Researcher: The target is the type I restriction endonuclease subunit R from Lactobacillales.

Target sequence: MKDTDNFYEMEENFLKISKEIEAMSDSLENFEKYLPNIKLFLHYYGSETWFKHLKMKEQGLFEDARTTAVLGEDYSYDLVIDIMDLANKLKSVGDELTEK

Starting minibinder sequence: QSRAEKRRQMRRHITRFVRENKDEVLAVIREKAAVSDYAREKYEELIRVIEAGEFDSEDPDNAPGVTDGENVLAFYVFLQNEELWEKFVASIQ

The predicted pose of the binder on its target:
């Protein structure tokens, strides 16, 4: 009734999940380096300073910049959406990781 | 999920948050508006729209009295207020 078949499946599963956890941990560690940059953006977007810079761009300033995407009507909005989506996914996955 | 669907979902979240936290949101906006004549002009229509109940729709996709600009201006208010932002983030889990 109990035999060796289940062992081989469990060992293969262990090796697979070990690999996936290591890869995700490495990716998250690298991503964490950018958390200060993300927070800086979230404080800037929609602030009085951001509106001031938007008005300055309308007056012809910042033409020497390669891009002004952070002042773009949709780009910053979409980035906040993507940040929120990622946060929700991380929470959901995090909760499931310790659920038996 | 398409970019358009994500934007619609965010618009719905913003509208719902204003509806469910109306007094607190208005208090923050009024405080911001009181800083200068420029701030008053920036927020006065948003205040009027919220007070008129235009954000109170049960179906946020059918809030015809709320322009996209007014919706996003409310969102900036959440972004710039730590208490509202924490509540907003929690509300969309």
């Amino acid at each position: 009734m109990k035999d060796t078949d289940n062992f081989y499946e469990m060992e293969e599963n262990f090796l697979k999940i070990s690999k996936e956890i290591e890869a995700m941990s490495d990716s998250l560690e690298n991503f964490e380096k950018y958390l200060p940059n993300i927070k800086l953006f979230l404080h800037y977007y929609g602030s009085e300073t951001w509106f001031k810079h938007l008005k300055m761009k309308e007056q012809g300033l910042f033409e020497d910049a390669r891009t002004t995407a952070v002042l773009g009507e949709d780009y910053s909005y979409d980035l906040v959406i993507d940040i929120m989506d990622l946060a929700n996914k991380l929470k959901s996955v995090g909760d499931e990781l310790t659920e038996k | 999920q398409s970019r358009a669907e994500k934007r619609r979902q965010m618009r719905r979240h913003i509208t719902r948050f204003v509806r469910e936290n109306k007094d607190e949101v208005l208090a923050v906006i009024r405080e911001k508006a009181a800083v200068s004549d420029y701030a008053r002009e920036k927020y006065e229509e948003l205040i009027r729209v919220i007070e008129a109940g235009e954000f109170d729709s049960e179906d946020p996709d059918n809030a015809p009295g709320v322009t996209d600009g007014e919706n996003v201006l409310a969102f900036y208010v959440f972004l710039q207020n730590e208490e509202l932002w924490e509540k907003f983030v929690a509300s969309i889990q």

Modeller: Every structure and every change in binding described here is a computed prediction, not a measurement.

Researcher: What does Gln80Tyr, in the binder's third helix, do?

Modeller: It is predicted to weaken binding greatly. The glutamine hydrogen-bonds to the backbone of target His43 and Tyr45 and rests against Gly46 and Ser47. With tyrosine, the binder cannot be placed reliably, so there are no new contacts to interpret. A slim amide probably suits this close approach to the backbone better than a bulky ring.

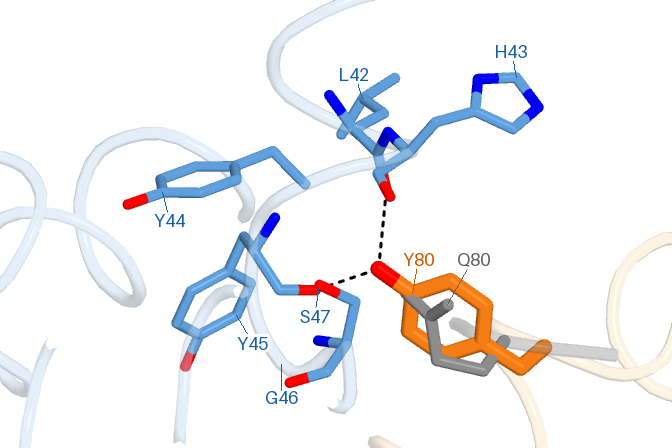
Gln80Tyr beside target His43, Tyr45, Gly46 and Ser47, with the old side chain gray, the new one orange and target residues blue. These views use one predicted model apiece and draw its polar contacts as dashes; the text follows the consensus of the predictions, so the two can differ.

Researcher: And Lys6Arg, in the first helix?

Modeller: That variant comes out behind in the prediction, so the starting design remains the parent. Like lysine, arginine touches target Ile81 and forms salt bridges with Asp82 and Asp85. However, binder Arg3 loses its bridge to target Asp82, which suggests that the broader charged group competes with its neighbour.

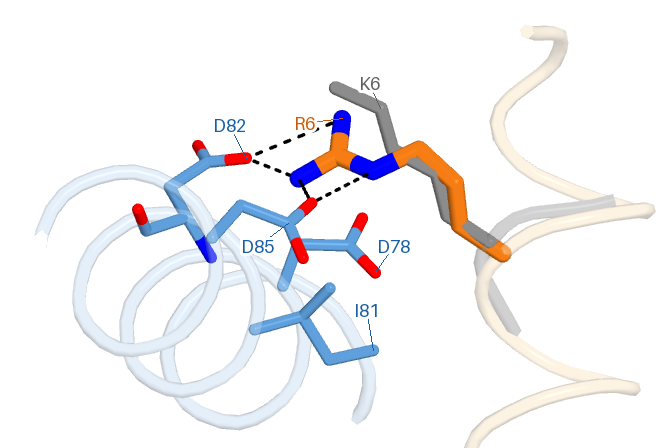
Lys6Arg with target Asp78, Ile81, Asp82 and Asp85.

Researcher: What about that neighbour, with Arg3His?

Modeller: It is predicted to be tolerated, with no real gain, so arginine stays. Arginine forms salt bridges with target Asp78 and Asp82, whereas histidine lies against Asp78 and hydrogen-bonds to Asp82. A polar contact seems sufficient at this end of the helix, even without a full positive charge.

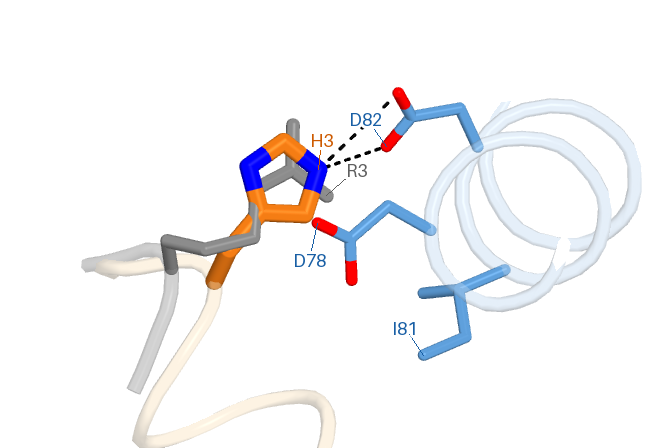
Arg3His with target Asp78, Ile81 and Asp82.

Researcher: How does Leu79Ala fare in the third helix?

Modeller: It comes out level with the parent in the prediction and is not carried forward. Alanine still touches target Tyr45, as leucine does, and binder Phe75 now reaches that ring too. The neighbouring phenylalanine may make up for the hydrophobic surface removed.

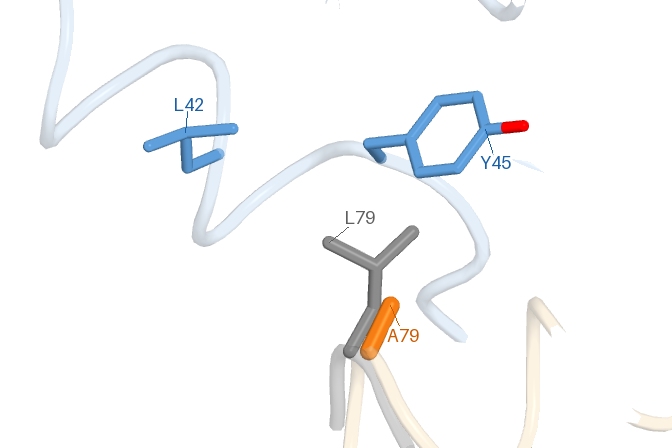
Leu79Ala near target Leu42 and Tyr45.

Researcher: Back in the first helix, what happens with Arg7Tyr?

Modeller: The substitution is predicted to be severely damaging. Arginine lies along target Asp74 and Tyr77 and pairs its charge with Asp74 and Asp78. Tyrosine gives up those salt bridges, sits against target Tyr77, Asp78 and Ile81, and hydrogen-bonds to Asp78. Lost charge need not be the cause, since a rigid ring may simply fit badly here, despite the contacts it makes.

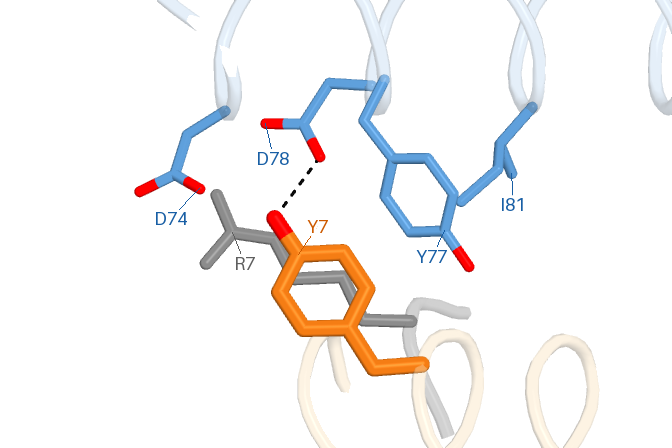
Arg7Tyr among target Asp74, Tyr77, Asp78 and Ile81.

Researcher: What about Tyr38Gln, in the loop before the second helix?

Modeller: Predicted binding is essentially unchanged, and the parent stays. The tyrosine only grazes target Glu48 and Lys55, and glutamine makes no lasting contact. In this parent, the ring appears to offer little that could be lost.

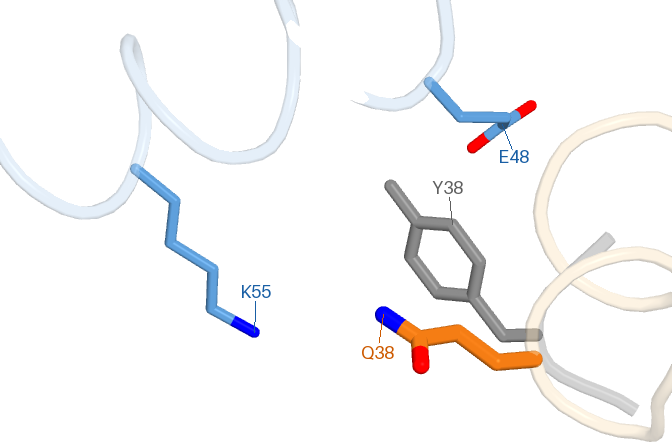
Tyr38Gln with target Glu48 and Lys55.

Researcher: And Arg11Leu, in the first helix?

Modeller: This one is predicted to weaken binding. Either side chain makes only glancing contact with target Tyr77, so the contacts do not explain the result.

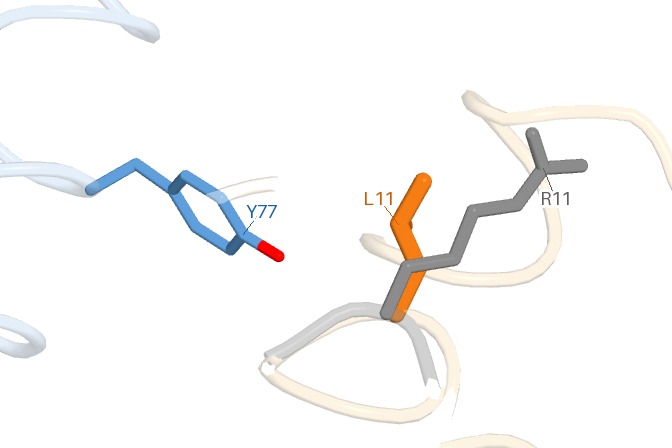
Arg11Leu near target Tyr77.

Researcher: In the fourth helix, what does Trp85Met do?

Modeller: It falls behind the parent in the prediction. Tryptophan rests against target Met84, which the new methionine scarcely reaches. Elsewhere, binder Phe75 gains contact with target Met84 and binder Leu79 with target Val80, while binder Arg7 loses its packing against target Asp74. Those gains apparently cannot replace the broad aromatic face.

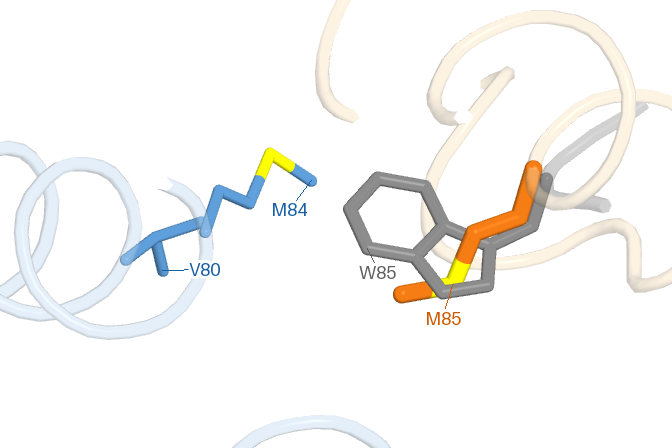
Trp85Met with target Val80 and Met84.

Researcher: What happens with Lys42Ala, in the second helix?

Modeller: It is predicted to strengthen binding, and this variant becomes the parent. Lysine forms a salt bridge with target Glu48 and leans on Phe51, while alanine has no stable contact with the target. Instead, binder Ser36 and the backbone of binder Asp37 now hydrogen-bond to Glu48, although that puts the negative charges of Asp37 and Glu48 close together. My inference is that removing the long side chain lets the loop settle against the glutamate, an arrangement worth more than the salt bridge.

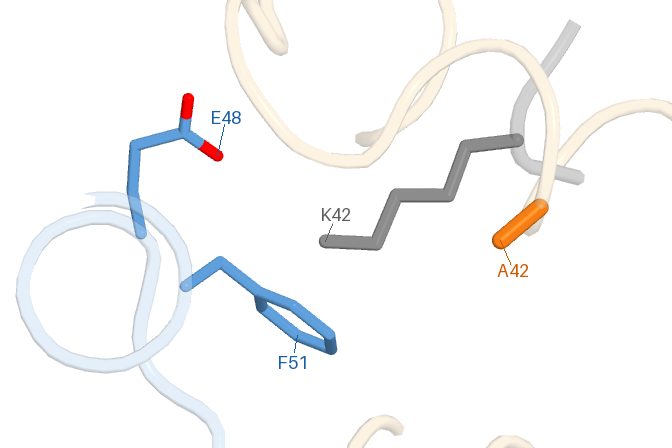
Lys42Ala with target Glu48 and Phe51.

Researcher: On that parent, how does Phe75Trp fare in the third helix?

Modeller: It comes out far behind in the prediction. Phenylalanine nestles against target Tyr77 and Val80, but tryptophan keeps only Val80. Binder Tyr76 also loses a hydrogen bond to target Tyr45. The larger ring probably fits this hydrophobic patch poorly and disturbs the adjacent residue.

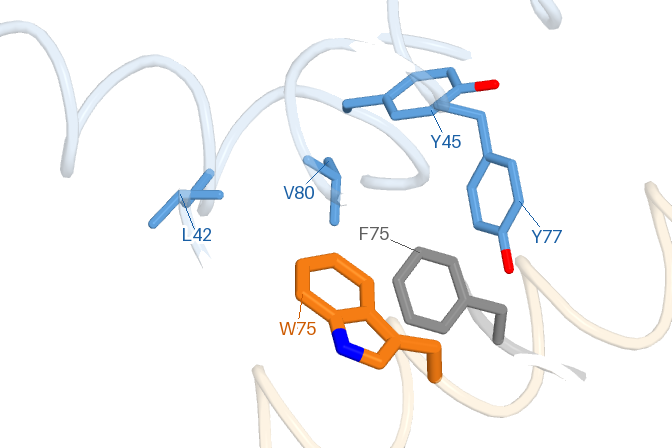
Phe75Trp among target Leu42, Tyr45, Tyr77 and Val80.

Researcher: And Val72Tyr, a turn earlier in that helix?

Modeller: The prediction has it as tolerated but no better, so valine stays. Tyrosine keeps valine's contact with target Tyr77, reaches Glu73 and hydrogen-bonds to Asp74. Binder Ile14 and Phe75 also gain contacts, with target Tyr77 and Tyr45 respectively. However, the hydrogen bond from binder Tyr76 to target Tyr45 disappears, so gains and losses may cancel.

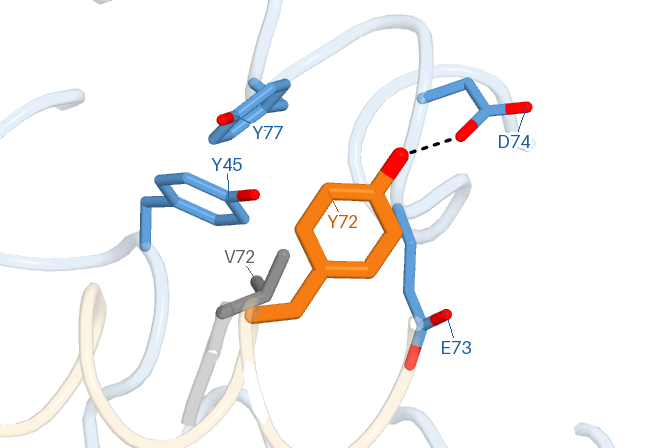
Val72Tyr with target Tyr45, Glu73, Asp74 and Tyr77.

Researcher: What about Asp68Tyr, earlier still in the third helix?

Modeller: It makes no appreciable difference to predicted binding and is not kept. Aspartate has no consistent partner on the target, whereas tyrosine hydrogen-bonds to target Asp74 and lies against Tyr77. Added contacts do not necessarily improve a design, and these do not reveal why the result is flat.

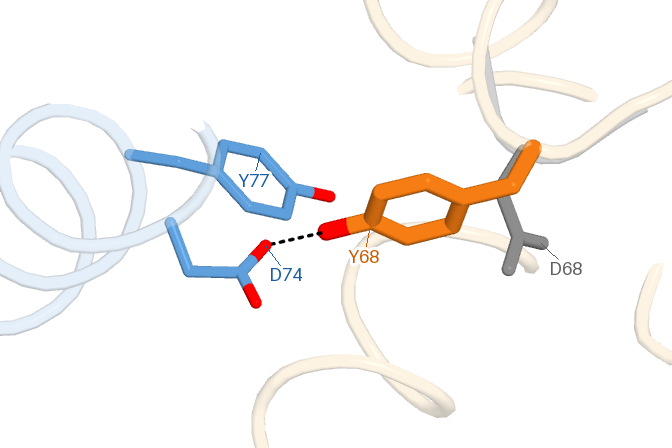
Asp68Tyr with target Asp74 and Tyr77.

Researcher: What does Met10Arg do in the first helix?

Modeller: It is predicted to weaken binding sharply. Methionine spans a hydrophobic surface formed by target Tyr77, Ile81 and Met84. Arginine retains only Ile81 of these and forms a salt bridge with target Asp85. The charge pair seems a poor exchange for a flexible, nonpolar side chain covering that surface.

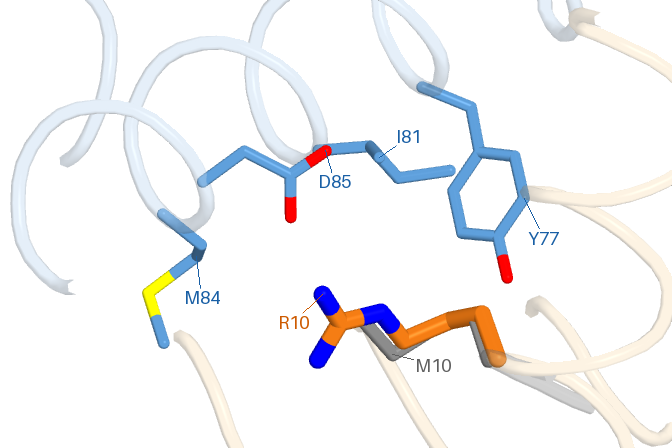
Met10Arg among target Tyr77, Ile81, Met84 and Asp85.

Researcher: And Tyr43Leu, in the second helix?

Modeller: That substitution is predicted to be damaging. Tyrosine only brushes target Gly46 and Phe51, and leucine has no persistent contact. Other losses are indirect: binder Arg7 leaves target Tyr77, binder Leu73 leaves target Phe51, and binder Tyr76 loses its hydrogen bond to target Tyr45. The ring may therefore help hold other interface residues in position.

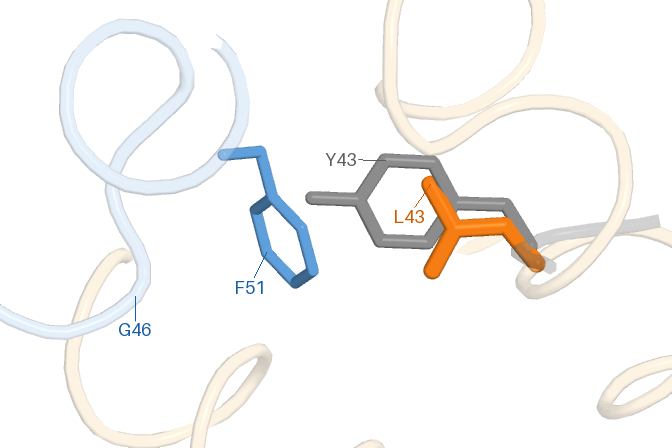
Tyr43Leu with target Gly46 and Phe51.

Researcher: How does Ser36Lys fare, in the loop before that helix?

Modeller: The prediction puts it far behind the parent. Serine hydrogen-bonds to target Glu48, while lysine hardly meets it despite their opposite charges. The backbones of binder Asp37 and Tyr38 also lose their hydrogen bonds to Glu48, and Tyr38 no longer rests against it. This suggests that the small hydroxyl side chain lets the whole loop cradle the glutamate.

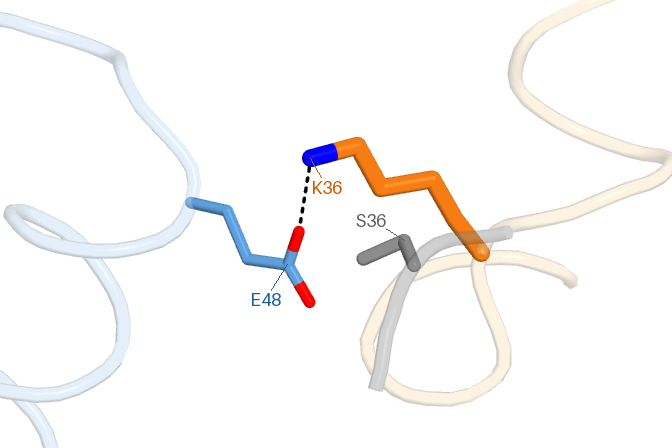
Ser36Lys beside target Glu48.

Researcher: What happens with Tyr76Gln, in the third helix?

Modeller: It comes out ahead in the prediction, making Lys42Ala/Tyr76Gln the parent. Glutamine preserves the hydrogen bond to target Tyr45 and the packing against Tyr45 and Gly46, but gives up the ring's contacts with target Trp50 and Phe51. Binder Phe75 gains contact with target Tyr45 and Met84, while binder Arg7 leaves target Tyr77 and binder Ile92 leaves target Met84. The slimmer side chain may let the helix seat better while keeping its polar link.

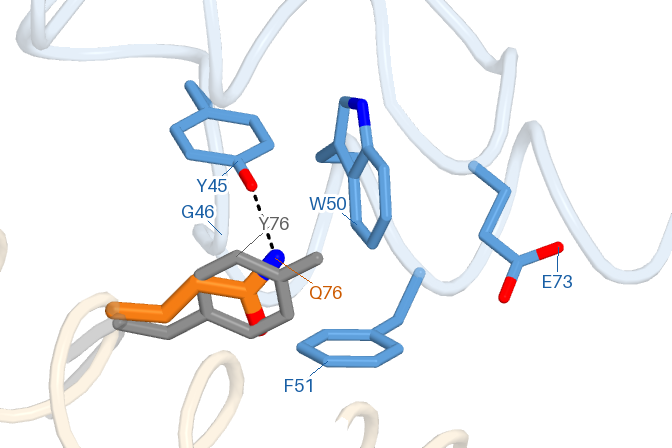
Tyr76Gln with target Tyr45, Gly46, Trp50 and Phe51.

Researcher: On this parent, what about Arg7Asn in the first helix?

Modeller: It is predicted to be tolerated, without advantage, so arginine stays. The salt bridges to target Asp74 and Asp78 give way to a hydrogen bond with Asp78. Binder Lys6 also loses contact with target Ile81 and its bridge to Asp82, and binder Phe75 leaves target Tyr45. Charge at position 7 thus looks dispensable, which points to shape as tyrosine's problem there, although the parents differ.

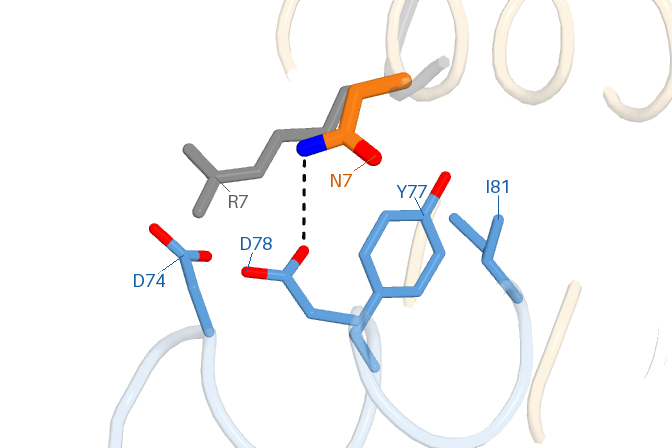
Arg7Asn with target Asp74, Tyr77, Asp78 and Ile81.

Researcher: And Arg3Asn, a turn earlier?

Modeller: Predicted binding stays about the same, and the parent is retained. Asparagine loses the salt bridges to target Asp78 and Asp82 and only skims Asp78, while binder Arg7 regains contact with target Tyr77. Together with the histidine variant, this suggests that position 3 contributes little, even through polar contacts.

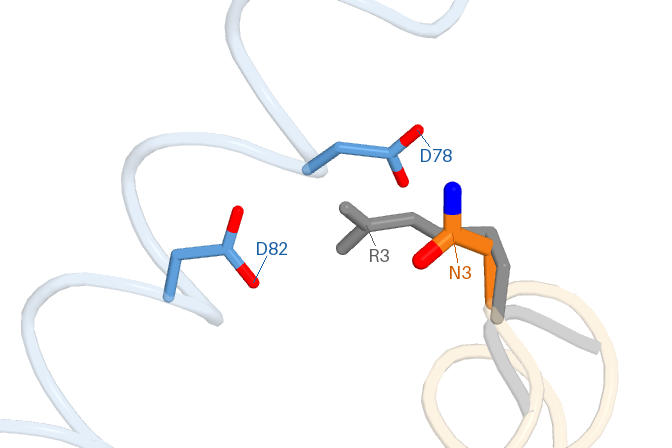
Arg3Asn with target Asp78 and Asp82.

Researcher: Which design is best overall?

Modeller: Lys42Ala/Tyr76Gln comes out far ahead of the starting design in the prediction, and its interface is modelled with confidence.

Final sequence: QSRAEKRRQMRRHITRFVRENKDEVLAVIREKAAVSDYAREAYEELIRVIEAGEFDSEDPDNAPGVTDGENVLAFQVFLQNEELWEKFVASIQ

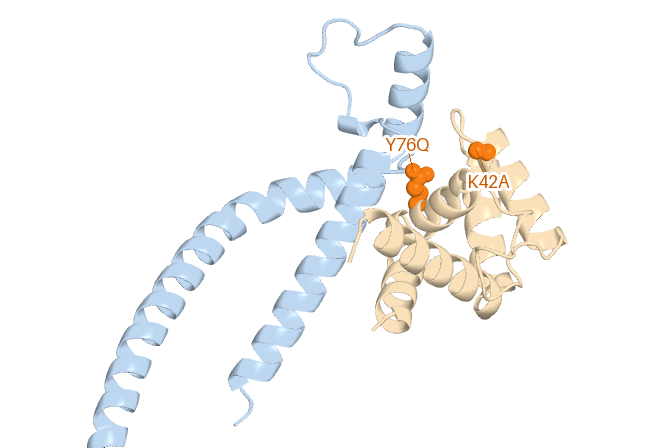
The whole final complex, with the target pale blue, the binder pale orange and the side chains of binder Ala42 and Gln76 as orange spheres.

Researcher: What does this target want from a binder?

Modeller: The predictions favor well-fitted nonpolar side chains over target Tyr77, Val80, Ile81 and Met84, supplied by binder Met10, Phe75 and Trp85. Beside that patch they favor slim amides, with binder Gln76 hydrogen-bonding to target Tyr45 and binder Gln80 to the backbone of target His43 and Tyr45.

At target Glu48, the preferred partner is the binder's loop, using Ser36 and the backbones of Asp37 and Tyr38, with a small alanine at position 42. Facing target Asp82 and Asp85, lysine is favored over arginine at binder position 6. Binder Arg11 and Tyr43 are both preferred to leucine despite little direct contact. Positions 3, 68, 72 and 79 accept the alternatives tried, and position 7 accepts asparagine.

The predictions argue against tyrosine at binder positions 7 and 80, tryptophan at 75, methionine at 85, and long, positively charged side chains at 10 and 36. Overall, they favor side chains that fit the local shape over those that merely add bulk or a salt bridge.